# Designing a nanobody against a DUF4440 protein

The target is a DUF4440 domain-containing protein from Halobacteria, and the sequence used may be just one domain of it. The site of interest spans one face of a helix and the neighboring strands and loops.

Target sequence: MPSHATCRREIESLHAFFVDWYTGQATANAYDRVERALGADFEMVTPDGERREYAAVVDAIRNRYADREPGTFDIEIRNVETRYANDDCRLLRYEEWQETPDGTTGRVSTVLFEEDPDAPGDVVWRDLHETWLDGPDSDQA

Starting nanobody (VHH): QVQLVESGGGLVQAGGSLRLSCAASGFPISLTRTYWYRQAPGKEREWVAAISRRSGYTEYADSVKGRFTISRDNAKNTVYLQMNSLKPEDTAVYYCYVIKDADYWGQGTQVTVSA

In silico complex, binder last:
């Protein structure tokens, strides 16, 4: 059974990795962290309602290496809550708050994890659904 | 090079208070999010509290909310956990945790709350 604490640490750890990756503070060989975190049949729904499968997600993250200046981008995970668990899986809800030079945006996410001792956090991301908290039009002051 | 050292644990009676410290070296604590976790015997390590790197946002597990306070002193490169109204259920090893280029844990400090 993937525990709440294990799943919370994976959510926190992967998003700390994203901050390092997008600000150019990760080494190039660190990218397999994303590939190893996602299950082979991983799928997500973006906050804009777009469905993306494993390869598209991996490629999108890979193409954003160092596209932000250090100190100008941060991610905070808040309010992590288990919604359901069984022997094989855990479903969690959490908030992701991003700080950029243009301001702060938030999204609420629902994630399904499966236990996998070969994964970096002992769990794999199986499915992810994101919804804007602040809406998609917060790109202008 | 990165090192976290917890201190301030001990034995206390229920209703008492303790202040834990997490002294960081090898990096500025102000540049990382810092977490407290705890592990009771026979249980998995569980999250207790978090403090953001810059905004000062703090968050607590429901079981400690209103009793525990996380804070940071950047000049001392140290994060604190003030634990008030302690209960026997708070008995655990408490760990300081940060994420940088890897996951870093301190050695832990034992807190024992007697009935």
């Amino acid at each position: 059974m993937p525990s709440h604490a294990t799943c919370r640490r994976e959510i926190e750890s992967l998003h700390a990795f994203f901050v390092d990756w997008y600000t150019g503070q990760a080494t190039a060989n660190a990218y397999d962290r994303v590939e190893r975190a996602l299950g082979a049949d991983f799928e997500m729904v973006t906050p804009d309602g777009e469905r993306r499968e494993y390869a598209a997600v991996v490629d999108a993250i890979r193409n954003r290496y160092a596209d932000r200046e250090p100190g100008t981008f941060d991610i905070e995970i808040r309010n992590v809550e288990t919604r359901y668990a069984n022997d094989d899986c855990r479903l969690l809800r959490y908030e992701e708050w991003q700080e950029t030079p243009d301001g702060t945006t938030g999204r609420v996410s629902t994630v399904l994890f499966e236990e996998d001792p070969d994964a970096p956090g002992d769990v794999v991301w199986r499915d992810l659904h994101e919804t804007w908290l602040d809406g998609p039009d917060s790109d202008q002051a | 090079q990165v090192q976290l050292v917890e201190s301030g644990g001990g034995l206390v009676q229920a209703g008492g208070s303790l202040r834990l410290s997490c002294a960081a070296s090898g990096f500025p604590i102000s540049l990382t999010r810092t977490y407290w976790y705890r592990q009771a015997p026979g249980k998995e390590r569980e999250w207790v509290a978090a403090i953001s790197r810059r905004s000062g946002y703090t968050e607590y597990a429901d079981s400690v909310k209103g009793r525990f306070t996380i804070s940071r002193d950047n000049a001392k490169n140290t994060v604190y956990l003030q634990m008030n109204s302690l209960k026997p259920e708070d008995t655990a090893v408490y760990y300081c945790y940060v994420i940088k280029d890897a996951d870093y844990w301190g050695q832990g400090t034992q807190v024992t709350v007697s009935a």

All structures and effects on binding described here come from computation, not experiment. Residues are numbered sequentially along each chain, without an antibody numbering scheme. Each mutant is built from and compared with the template, the best design so far. The first template is the starting nanobody, which has no reliable modelled position on the target.

## CDR2 and the flanking loops

Q: How does a mutant fare with S to Y at position 52, R to K at position 53 and E to K at position 59?

A: It ranks lower. These CDR2 edits add an aromatic ring, exchange one basic residue for another and reverse a charge. Neither design docks reliably, so contacts cannot explain the result.

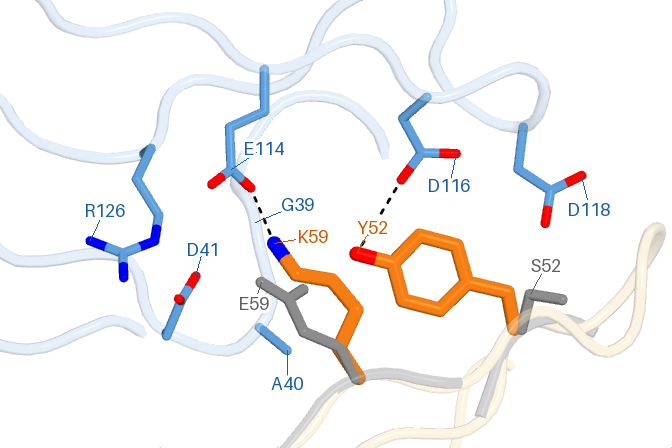
Edits at positions 52 and 59 near target residues including D41, E114 and D116, with the old binder laid onto the new pose (old side chains gray, new ones orange, target residues blue). Throughout, dashed lines are the polar contacts of just the one model drawn; the text follows the consensus of the predictions, so the two can differ.

Q: What follows from Y to F at position 35, S to E at position 52 and R to S at position 53?

A: Predicted affinity decreases. CDR1 loses a hydroxyl and CDR2 becomes more negative, but the binding mode remains uncertain and no single edit can be blamed.

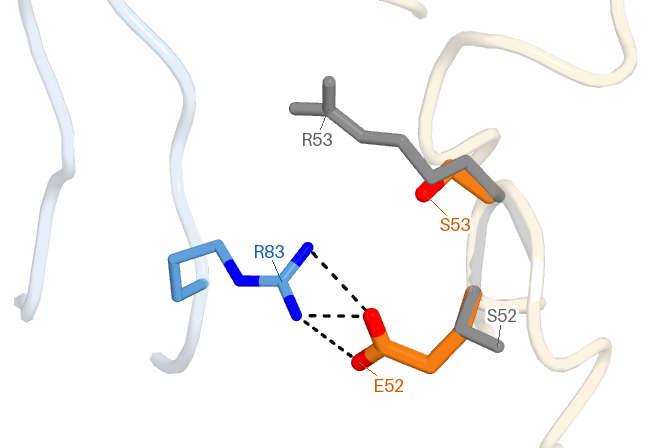
S to E at position 52 and R to S at position 53 near target R83, with the old binder laid onto the new pose.

Q: What does Y to N at position 57 do alone?

A: Predicted binding is reduced. A small amide offers less packing surface than a ring, which may matter in CDR2, although neither model is trustworthy enough to show it.

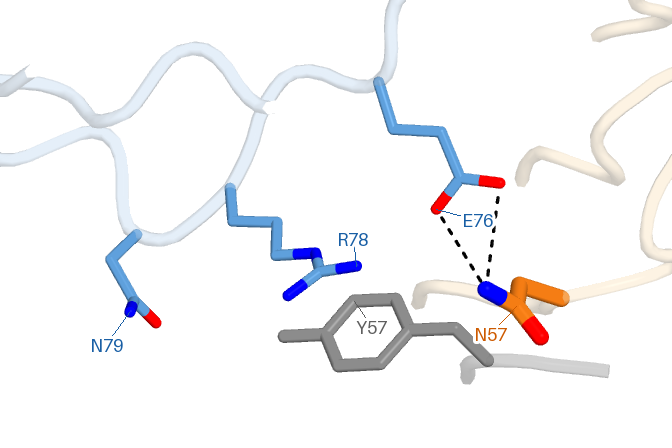
Y to N at position 57, with target E76, R78 and N79.

Q: What about I to L at position 99, in CDR3?

A: This mutant ranks lower. Leucine keeps the size and hydrophobicity of isoleucine but branches farther from the backbone. Shape may therefore matter, though there are no dependable contacts to compare.

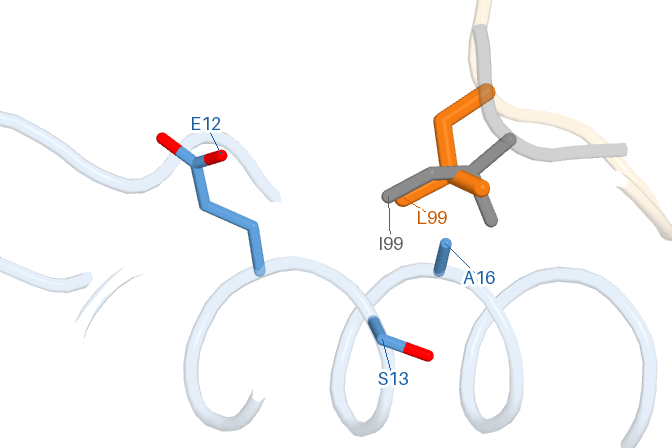
I to L at position 99, with target E12, S13 and A16.

Q: How do Y to H at position 35, S to P at position 52 and Y to M at position 57 act together?

A: They are predicted to destabilize the complex. Two tyrosines are replaced and proline restricts the CDR2 backbone, but with docking still unresolved, the cause is unknown.

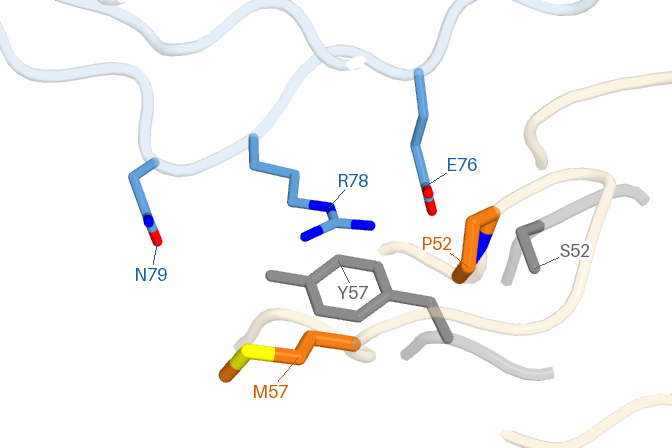
S to P at position 52 and Y to M at position 57, with target E76, R78 and N79.

Q: What happens with Y to F at position 35, S to D at position 52 and E to D at position 59?

A: Predicted affinity decreases. CDR2 gains one acid and has another shortened, while CDR1 loses a hydroxyl. No reliable interface emerges to explain this, and the starting nanobody remains the template.

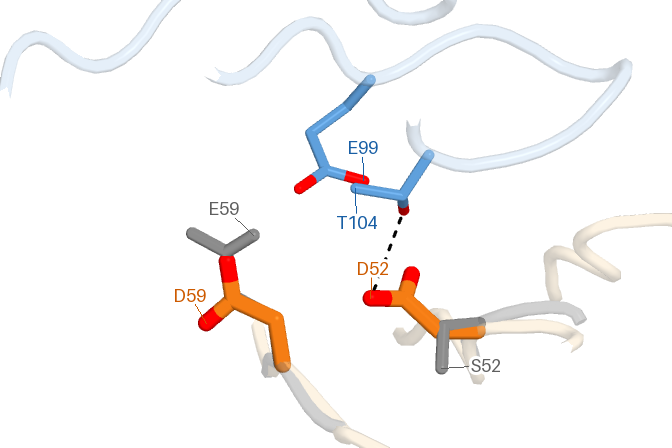
S to D at position 52 and E to D at position 59 near target E99 and T104, with the old binder laid onto the new pose.

## Side chains in CDR2 and CDR3

Q: What is the effect of R to K at positions 53 and 54, with D to E at position 103?

A: Predicted binding is improved, and this mutant becomes the template. A credible binding mode appears for the first time. Binder K53 rests against target D74 and forms a salt bridge with it, while binder K54 pairs with target E99. In CDR3, E103 only brushes target R9 and S13.

All three edits preserve charge, so side-chain length or shape probably makes the difference. Lysine plausibly suits these acidic strand residues, but no edit is tested alone.

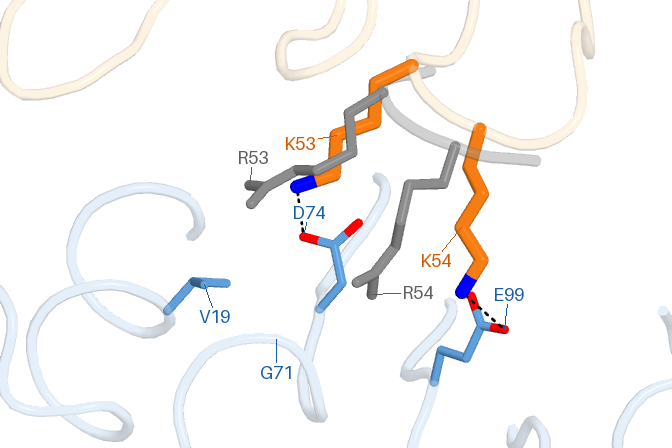
R to K at positions 53 and 54, with target V19, G71, D74 and E99.

Q: Where do K to R at position 54, I to V at position 99 and E to D at position 103 leave the design?

A: It ranks far lower, and its placement becomes uncertain again. In the template, binder K54 bridges to target E99, binder I99 lies against target E12, S13 and A16, and binder E103 makes only glancing contact. Valine may be too short to fill that spot on the helix, but the two reversions could also contribute.

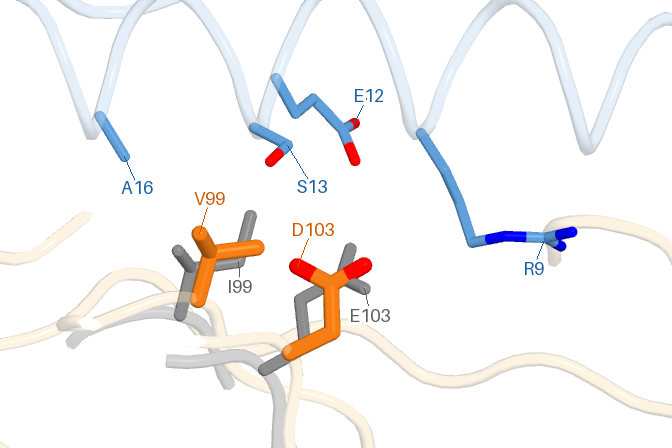
I to V at position 99 and E to D at position 103, with target R9, E12, S13 and A16.

Q: What results from Y to K at position 35, S to E at position 55 and I to T at position 99?

A: Predicted affinity decreases sharply, and the mutant no longer docks convincingly. Binder S55 has no steady partner in the template, whereas Y35 and I99 both press against target E12. Replacing these two with a flexible charged residue and a smaller polar one plausibly removes packing on the helix, though the edits cannot be separated.

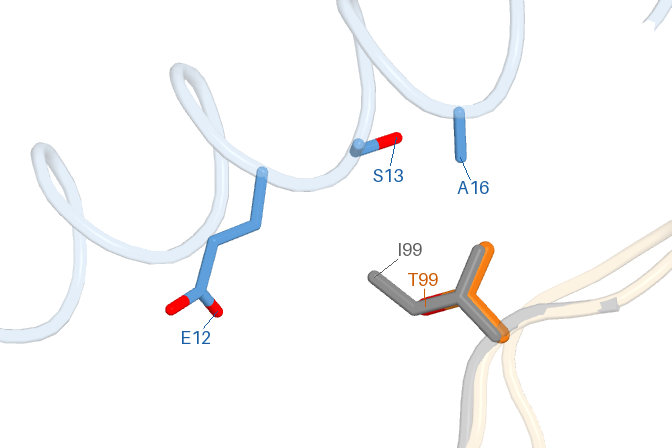
I to T at position 99 near target E12, S13 and A16, with the mutant laid onto the earlier design's pose.

Q: What does G to N at position 56 do?

A: It is predicted to stabilize the complex and is carried forward. Neither residue makes a lasting target contact, and binder E59 even loses its packing against target R78. The contacts do not explain the gain, which might come from a change in the CDR2 loop's shape.

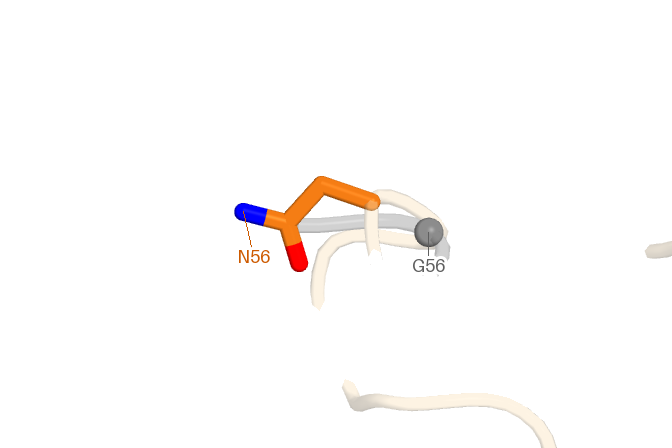
G to N at position 56, with no target residue close enough to be drawn.

## CDR1 and the edge of the interface

Q: How does R to K at position 33 affect the interface?

A: Predicted affinity increases, giving a new template. Binder R33 forms a salt bridge with target D74, hydrogen-bonds to the backbone of I75 and leans on E76. K33 still leans on E76, but forms salt bridges with both E12 and E76 and hydrogen-bonds to the backbone of I77.

Binder Y35 also gains a hydrogen bond to target E12, while binder Y57 loses its packing against target E76. Lysine's compact charged tip seems to fit between the two acids, linking helix and strand.

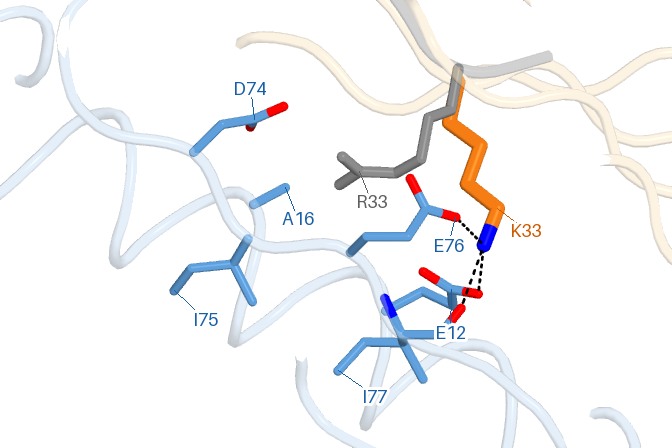
R to K at position 33, with target E12, A16, D74, I75, E76 and I77.

Q: What comes of S to G at position 30, T to V at position 32 and D to G at position 101?

A: The mutant ranks higher, and all three edits are kept. The two CDR1 positions have no steady target contact before or after. Binder D101 has none either, while G101 just grazes target D20. Removing an acid near D20 may ease repulsion, but this edit is not isolated from the others.

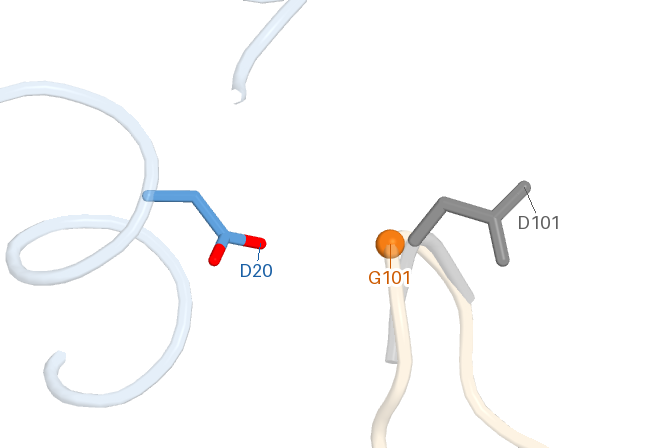
D to G at position 101, with target D20.

## Positions facing the helix and strand

Q: What is the outcome of I to M at position 99?

A: Predicted binding is greatly reduced. Methionine touches the same target residues as isoleucine, E12, S13 and A16, so the contacts alone do not account for the drop. Isoleucine's compact, branched shape may fit better than a flexible chain. A need for that exact shape would also agree with the leucine, valine and threonine mutants.

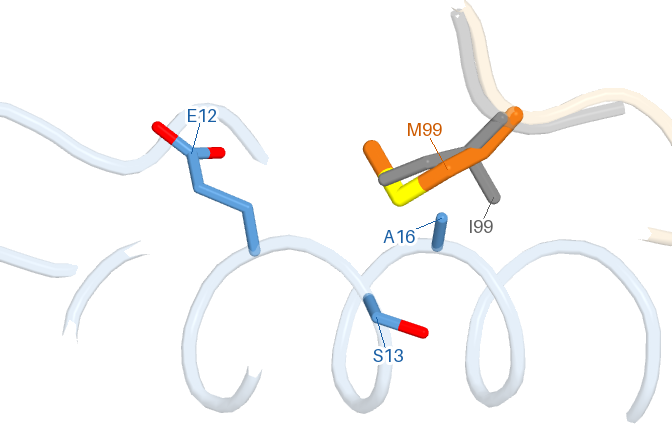
I to M at position 99, with target E12, S13 and A16.

Q: And S to T at position 52?

A: Predicted affinity decreases. Binder S52 only skims target E76, whereas T52 packs against it, and binder E59 regains its packing against target R78. However, binder K33 loses both its salt bridge and its packing with E76. The added methyl group may crowd out a more valuable interaction.

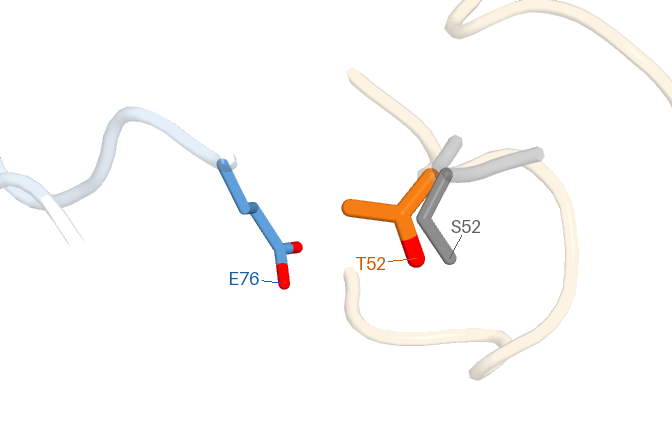
S to T at position 52, with target E76.

Q: How does a mutant perform with S to H at position 52, E to S at position 59 and G to S at position 101?

A: It ranks far lower and has no dependable binding mode. In the template, binder S52 and G101 lightly touch target E76 and D20, respectively, and binder E59 hydrogen-bonds to the backbone of target N79. Histidine may crowd E76, and serine may be too short to reach N79, but their individual effects are unknown.

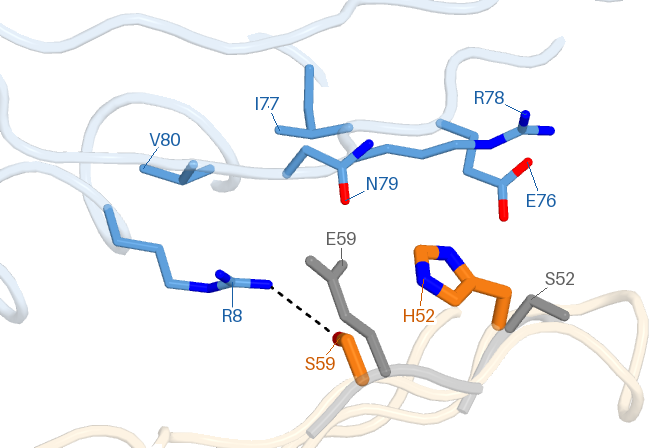
S to H at position 52 and E to S at position 59, with target R8 and residues E76 through V80.

## What the target wants

The best design is the template with G30, V32, K33, K53, K54, N56, G101 and E103. It ranks far higher than the starting nanobody, and its interface is predicted with confidence.

Final sequence: QVQLVESGGGLVQAGGSLRLSCAASGFPIGLVKTYWYRQAPGKEREWVAAISKKSNYTEYADSVKGRFTISRDNAKNTVYLQMNSLKPEDTAVYYCYVIKGAEYWGQGTQVTVSA

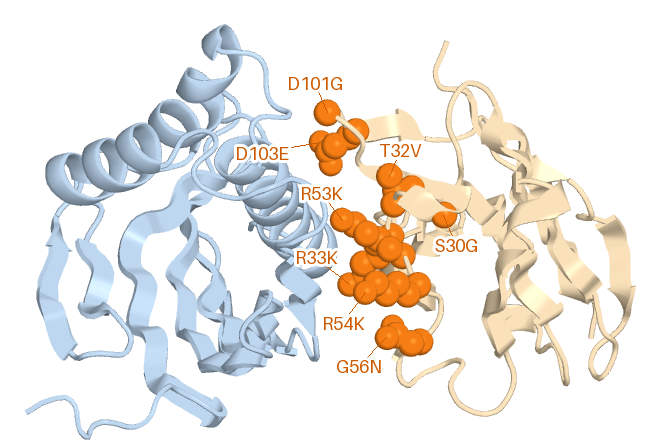
The whole final complex, with the target pale blue, the binder pale orange and side chains that differ from the start shown as orange spheres.

The predictions favor lysines facing the target's acids. Binder K33, supported by a single edit, joins target E12 and E76, while binder K53 pairs with target D74. The salt bridge from binder K54 to target E99 is not among the final model's main contacts.

Along the helix, the models favor isoleucine at binder position 99 and tyrosine at position 35, which both packs against and hydrogen-bonds to target E12. Aromatic residues cover the target's arginines: binder Y37, Y97 and W105 lie against R9, W47 against R8 and Y57 against R78. Of these, only Y57 is ever edited. Binder E59 adds a hydrogen bond to the backbone of target N79.

The predictions argue against replacing binder I99, even with a similar hydrophobic residue, and against enlarging binder S52. More tentatively, they favor avoiding an acid at position 101, near target D20. An added contact is best avoided if it costs K33 its hold on target E76.